Designing a minibinder against an IraD/Gp25-like protein

The binder covers a helical face and a neighboring strand of its target, an IraD/Gp25-like domain-containing protein from a Hydrogenophaga species. This surface mixes nonpolar side chains with charged ones. All structures and outcomes described here come from computation, and none has been measured in an experiment.

Target sequence: MLNDRAARLATDVDDIHQEVLLVLYTPLGADIHRPDFGCEWWQWIDSPINYARPHIVRAVVSAIERWVIRIELVRVVLTQRDDNNYASKDLLVEWKFADGVAEQIFSSNVRLDDLLASLGVITQ

Starting minibinder, 65 residues long: QSPKELAKEFIELAKKKPSTKKIIYEAIVDMFESAEELREFMENNPDIFDEEAMEEIMEEFEEKQ

A model of the two together, with the target as the first chain:
């Protein structure tokens, strides 16, 4: 009973994590059945962090609110690991389930430079 | 894209999904280095920022101090 509930919660959290990654991973137009599905954050990856932050946050919030409808966003944070490498950006997305069943805040951490490398292979 | 166009998109998102207001107001605050710069920007763009939004955004700036 308690183990079953905990297992279902862990599965749901992982599913949301994958939904967030999928939205960020998908260029607009790549899903032919949903051409508006995706997020175009990558345009600012090579910009200084203070210039990039509002643009990337806008793109991410807009995409997640549209496509990851089971959650409410709590916080979105963009940081840069290496001051000499603009591409070394990390995105932290904090969220909770929209239906209010669990009040716990969960997080999804994304290394945007790793994700960009995958996009380069796909969008060639 | 100008700061004005970006702020307009942010405010439109906050109106459509009020649950995003805190995230969006923090993002707007982060665009500016001082309270004076932020207040001047909002006062120069009354078509984007109504008085309630300006008050709430200034409160967010103070919370981050």
């Amino acid at each position: 009973m308690l183990n079953d509930r905990a297992a279902r919660l862990a599965t749901d959290v992982d599913d949301i994590h994958q939904e967030v990654l999928l939205v960020l991973y998908t260029p607009l137009g790549a899903d032919i059945h949903r051409p508006d599905f995706g997020c175009e954050w990558w345009q600012w990856i090579d910009s200084p962090i203070n210039y990039a932050r509002p643009h990337i946050v806008r793109a991410v919030v807009s995409a997640i609110e549209r496509w990851v409808i089971r959650i409410e966003l709590v916080r979105v944070v963009l940081t840069q690991r290496d001051d000499n490498n603009y591409a070394s950006k990390d995105l932290l997305v904090e969220w909770k389930f929209a239906d209010g069943v669990a009040e716990q805040i969960f997080s999804s951490n994304v290394r945007l430079d790793d994700l960009l490398a995958s996009l380069g292979v796909i969008t060639q | 894209q100008s700061p004005k166009e970006l702020a307009k998109e942010f405010i439109e998102l906050a109106k459509k999904k009020p649950s995003t207001k805190k995230i969006i107001y923090e993002a707007i605050v982060d665009m500016f280095e001082s309270a004076e710069e932020l207040r001047e920007f909002m006062e120069n763009n009354p078509d984007i920022f109504d008085e309630e939004a300006m008050e709430e955004i200034m409160e967010e700036f103070e919370e981050k101090q």

Each step makes one mutation in the reference, the best design so far, and is judged against it. The starting design is the first reference.

1. Does changing binder leucine 6 to phenylalanine improve the fit to the target? No, predicted binding worsens sharply. Leu6, in the first helix, rests against target Pro54 and Arg58, whereas the variant cannot be placed reliably on the target. The rigid ring may suit this spot less well than a branched chain.

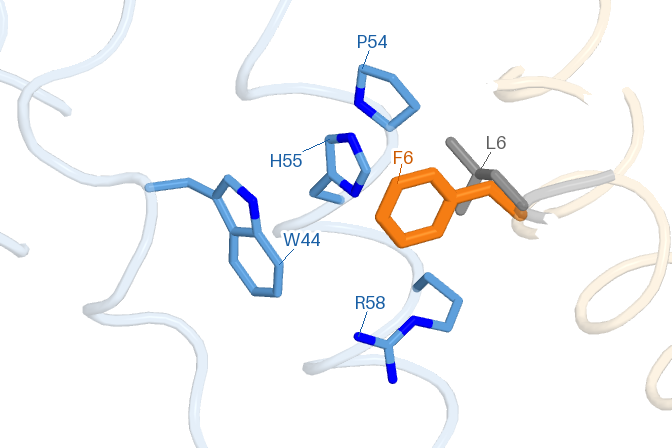
Leucine 6 to phenylalanine, overlaid on the earlier pose, with the old side chain gray, the new one orange, and target Trp44, Pro54, His55 and Arg58 blue. Here and below, any dashes link polar atoms that lie close in one sampled model; the text follows the consensus of the predictions, so the two can differ.

2. If binder isoleucine 23 were changed to methionine, would binding suffer? Yes, it is predicted to suffer badly. From the second helix, Ile23 lies along the target strand at Leu73, Val74, Arg75 and Val76. Methionine yields no dependable binding arrangement, suggesting that a longer, more flexible chain cannot replace isoleucine's compact shape.

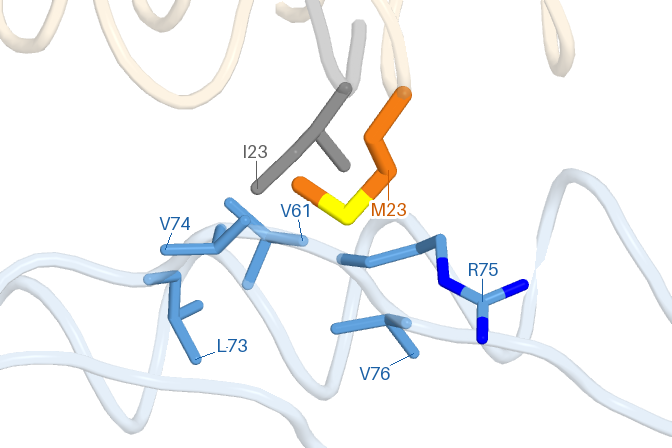
Isoleucine 23 to methionine, with target Val61 and Leu73 through Val76.

3. What's the likely effect of changing binder glutamate 26 to leucine? Likely a large loss in binding. Glu26, in the second helix, only grazes target Arg75, yet with leucine the binder's placement becomes uncertain. Opposite charges attract without close packing, so the mutation may remove a useful pull.

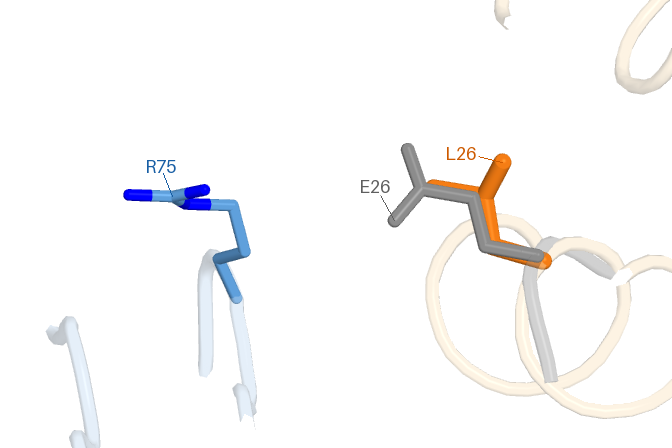
Glutamate 26 to leucine, with target Arg75.

4. Does changing binder alanine 27 to leucine make the surfaces more complementary? No, computed binding is far weaker. Ala27, also in the second helix, just reaches target Val57, and the leucine variant forms no convincing complex. A light contact need not mean spare room, and leucine is probably too bulky here.

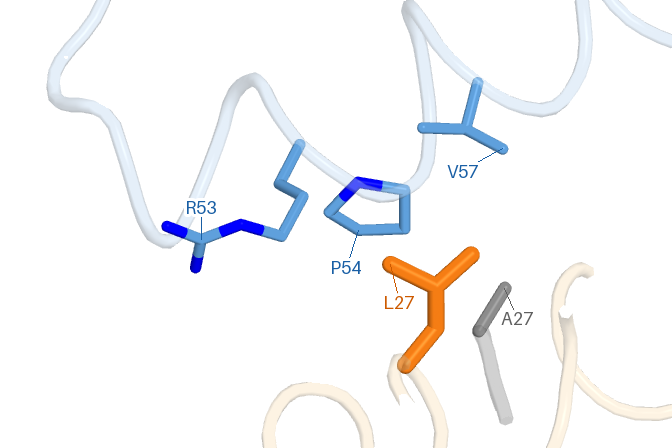
Alanine 27 to leucine, with target Arg53, Pro54 and Val57.

5. If binder lysine 17 were changed to glutamate, would binding suffer? Yes, it is expected to weaken. Lys17 sits in a loop and brushes target Glu65. Glutamate makes fuller contact but brings two negative charges together, and their repulsion probably explains the loss.

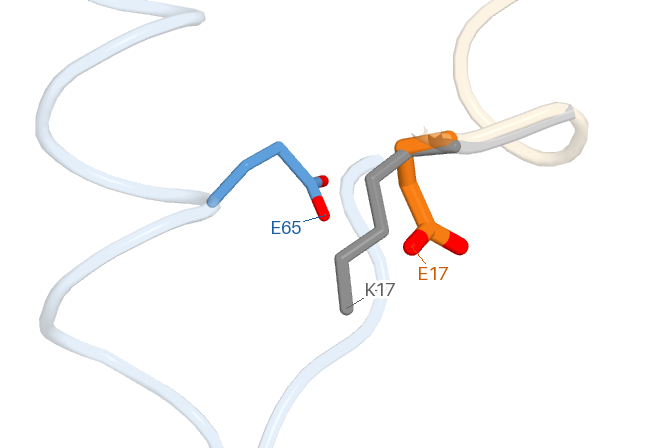
Lysine 17 to glutamate, with target Glu65.

6. What's the likely effect of changing binder lysine 17 to tyrosine? Likely a large gain in binding. Where lysine hardly meets target Glu65, tyrosine settles against it, and binder Leu6 gains contact with target His55. The ring plausibly supplies a broad packing surface without a repelling charge. This design becomes the reference, and Tyr17 is carried forward.

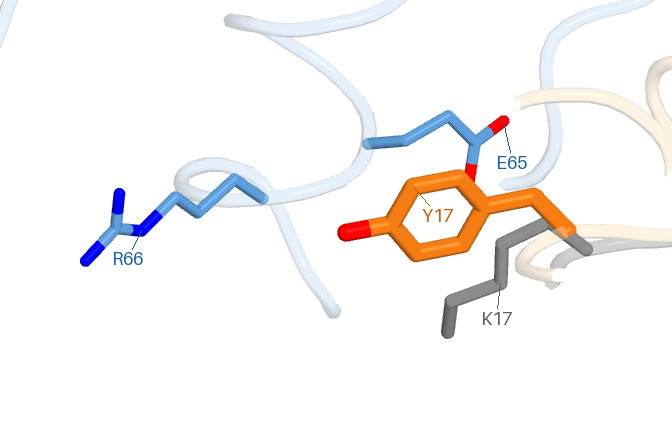
Lysine 17 to tyrosine, with target Glu65 and Arg66.

7. Does changing binder threonine 20 to isoleucine improve the interface? No, modelled binding falls steeply. In the reference, Thr20 of the second helix nestles against target Val61 and Glu65. Isoleucine leaves the binding mode in doubt, perhaps because this partly polar spot favors a smaller side chain with a hydroxyl group.

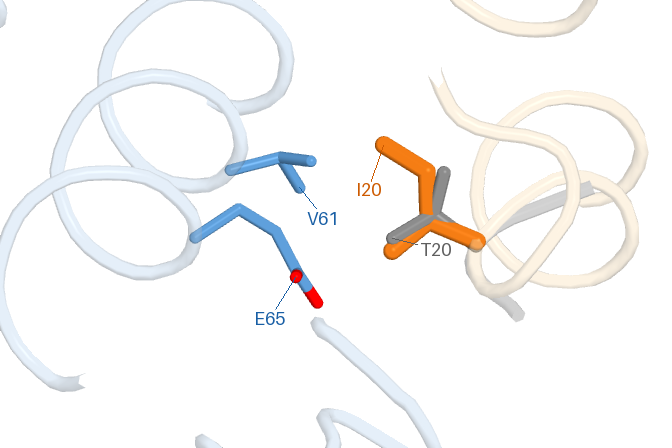
Threonine 20 to isoleucine, with target Val61 and Glu65.

8. If binder serine 19 were changed to lysine, would binding suffer? Yes, predicted binding declines. Ser19, in the second helix, skims target Glu65, Glu72 and Leu73, while lysine lies against Glu72 and forms a salt bridge with it. These apparently favorable contacts do not explain the loss.

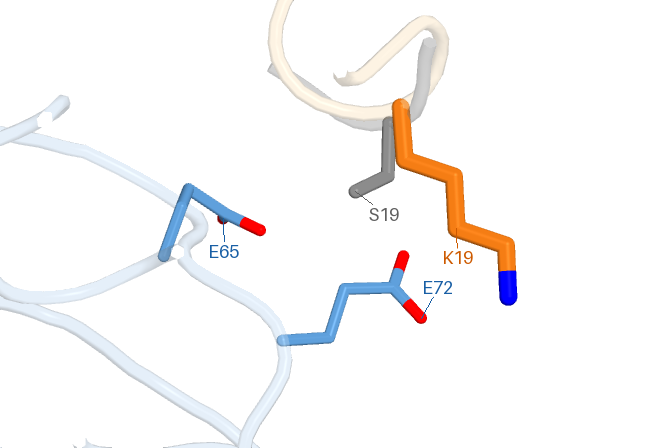
Serine 19 to lysine, with target Glu65 and Glu72.

9. What's the likely effect of changing binder leucine 6 to histidine? Likely a severe loss in binding. Leu6 now touches target Pro54, His55 and Arg58, and histidine gives no trustworthy placement. A flat, polar ring presumably cannot reproduce leucine's nonpolar packing.

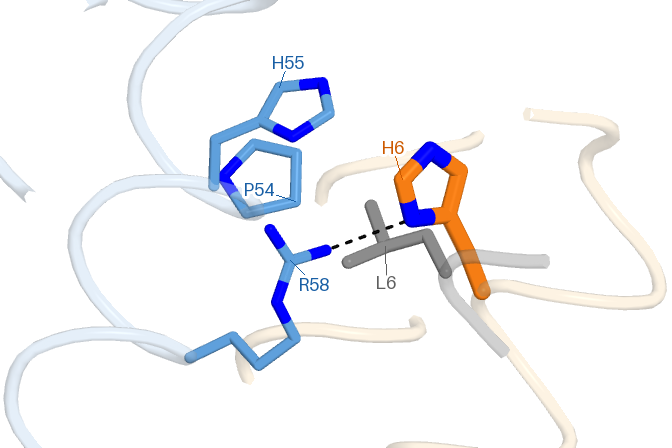
Leucine 6 to histidine, with target Pro54, His55 and Arg58.

10. Does changing binder leucine 6 to phenylalanine improve the fit with Tyr17 present? No, predicted binding again worsens greatly. Leucine's packing against target Pro54, His55 and Arg58 gives way to an uncertain complex. The same result in two backgrounds suggests that this position needs a particular shape as well as nonpolar character.

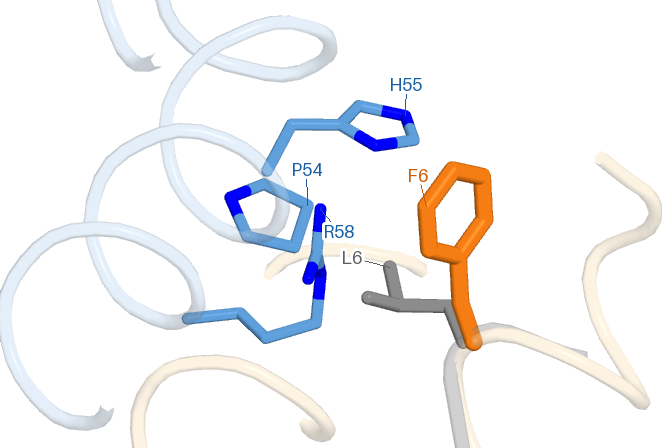
Leucine 6 to phenylalanine, with target Pro54, His55 and Arg58.

11. If binder phenylalanine 10 were changed to tyrosine, would binding suffer? Yes, the computed loss is large. Both rings reach from the first helix to target Pro54 and Arg58, and tyrosine adds a hydrogen bond to the Pro54 backbone. The contacts alone do not explain the loss, though fitting and burying the extra hydroxyl may cost more than the bond returns.

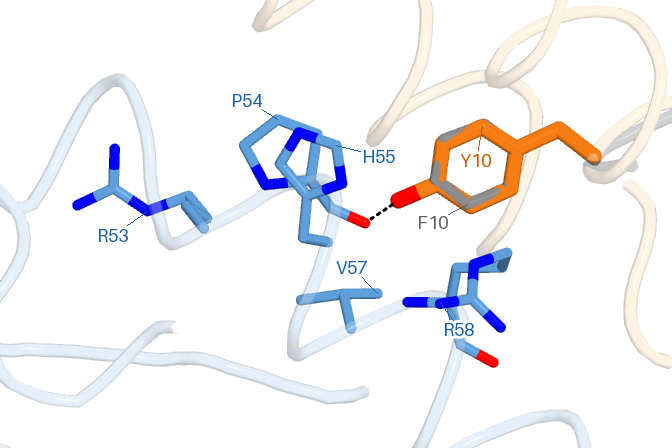
Phenylalanine 10 to tyrosine, with target Arg53, Pro54, His55, Val57 and Arg58.

12. What's the likely effect of changing binder glutamate 9 to glutamine? Likely a large drop in binding. Glu9, in the first helix, leans on target Arg58 and forms a salt bridge with it. Glutamine keeps the packing but substitutes a hydrogen bond. Since the two side chains are similar in size, the missing negative charge is the probable cause.

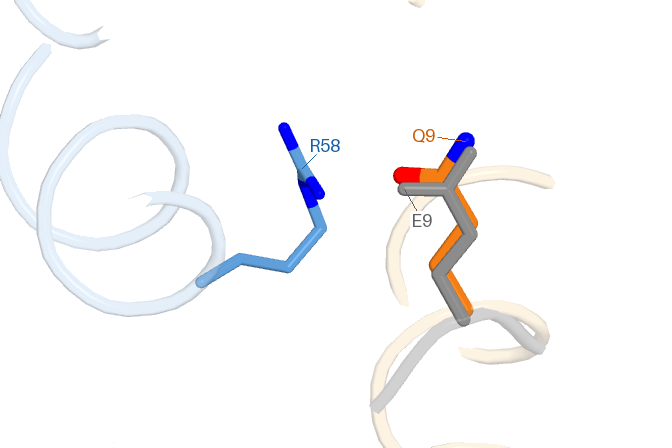
Glutamate 9 to glutamine, with target Arg58.

13. Does changing binder glutamine 1 to tryptophan improve complementarity? No, binding is expected to be much weaker. At the start of the chain, Gln1 touches target His55 and hydrogen bonds to it. Tryptophan contacts both His55 and Arg58 but loses that bond, and binder Glu9 loses its salt bridge to target Arg58. The bulky ring may disturb the surroundings of this arginine.

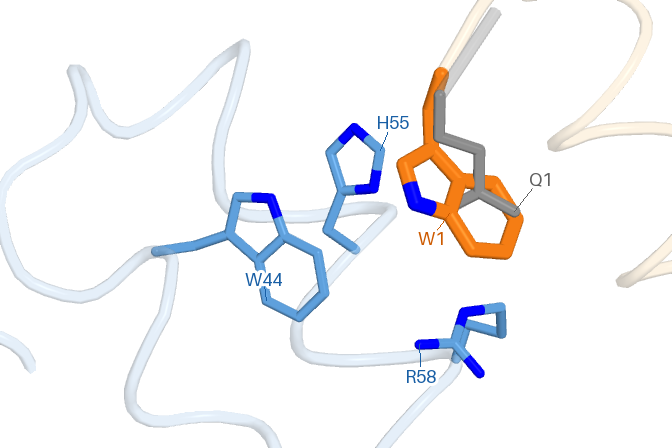
Glutamine 1 to tryptophan, with target Trp44, His55 and Arg58.

14. If binder leucine 6 were changed to glutamine, would binding suffer? Yes, modelled binding suffers heavily. Glutamine keeps contact with target Pro54 but lets go of His55 and Arg58. Binder Leu13 shifts from target Ser62 to Arg58, and binder Glu26 meets target Arg75. The interface seems to rearrange without leucine's nonpolar fit.

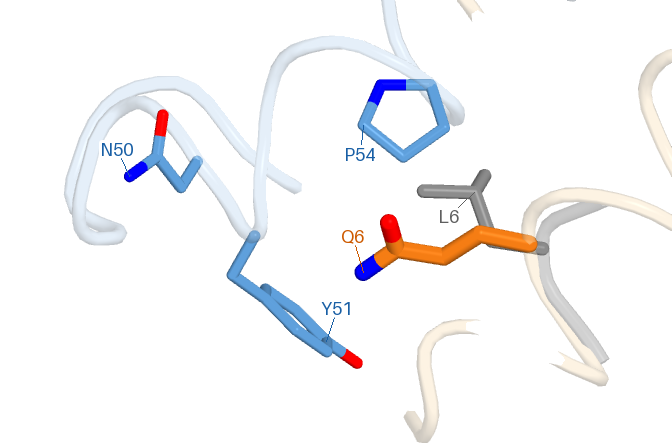
Leucine 6 to glutamine, with the old binder overlaid on the new pose beside target Asn50, Tyr51 and Pro54.

15. What's the likely effect of changing binder glutamate 9 to aspartate? Likely no real change, so the reference stays. The shorter Asp9 still touches target Arg58 but forms no salt bridge, and binder Gln1 loses its hydrogen bond to target His55. Set beside step 12, this suggests that nearby negative charge matters more than the bridge itself. It also implies that losing these same bonds cannot alone explain step 13.

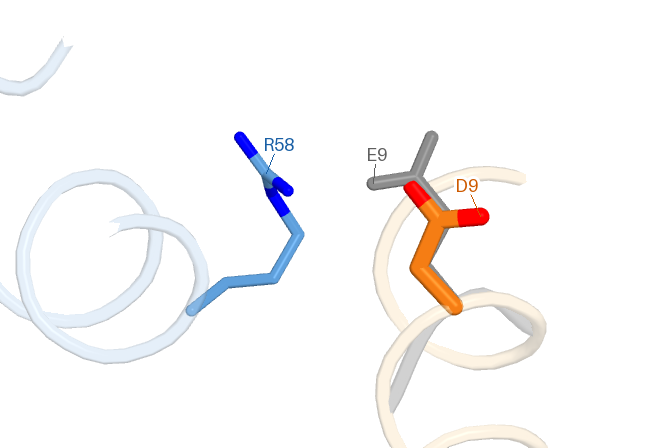
Glutamate 9 to aspartate, with target Arg58.

16. Does changing binder phenylalanine 10 to leucine improve the fit to the target? Yes, predicted binding improves. Leucine gives up target Pro54 while keeping Arg58. Meanwhile, binder Leu13 gains contact with target Arg58, and binder Ala27 settles onto target Pro54 and Val57. The smaller side chain may let both helices sit closer to the target. This design becomes the reference.

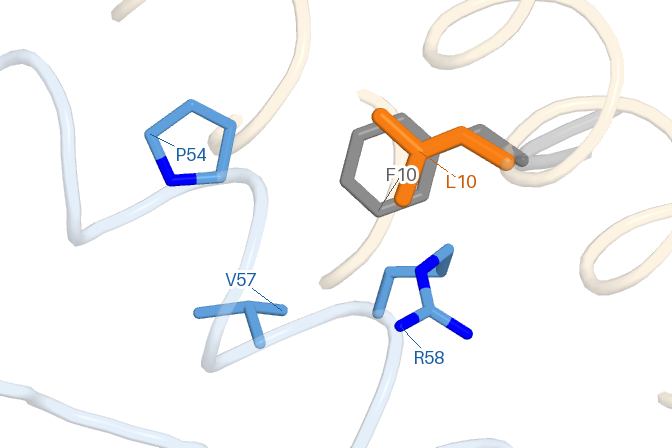
Phenylalanine 10 to leucine, with target Pro54, Val57 and Arg58.

The best design overall combines lysine 17 to tyrosine with phenylalanine 10 to leucine. It is predicted to bind far better than the starting design, and its interface is modelled with confidence.

Final sequence: QSPKELAKELIELAKKYPSTKKIIYEAIVDMFESAEELREFMENNPDIFDEEAMEEIMEEFEEKQ

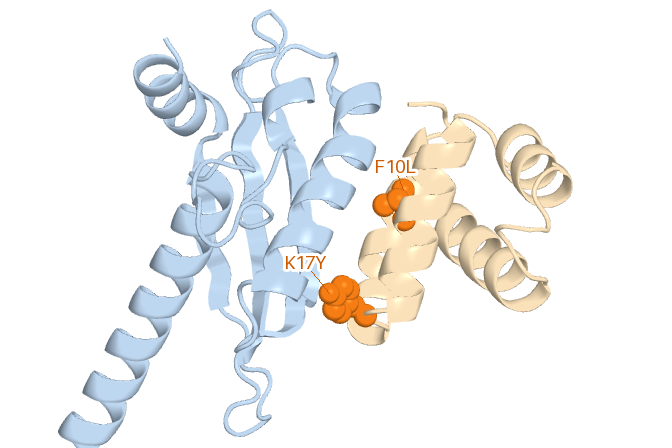
The final complex, with the target pale blue, the binder pale orange, and binder Leu10 and Tyr17 as orange spheres.

The predictions favor a binder whose first helix covers target Pro54, His55 and Arg58, using leucines at positions 6 and 10 and an acidic side chain at 9, with Leu13 alongside. In the loop, they favor tyrosine at 17 against target Glu65. In the second helix, they favor keeping Thr20 against target Val61 and Glu65, Ile23 along the strand, Glu26 near target Arg75, and a small Ala27 against target Pro54 and Val57.

They argue against aromatic or polar replacements for binder Leu6, a neutral amide at 9, negative charge at 17, methionine at 23, and added bulk at 1, 10, 20 or 27. A new hydrogen bond or salt bridge is not enough to earn a predicted gain, as tyrosine at 10 and lysine at 19 show. This surface appears to reward side chains that match it in size, shape and charge.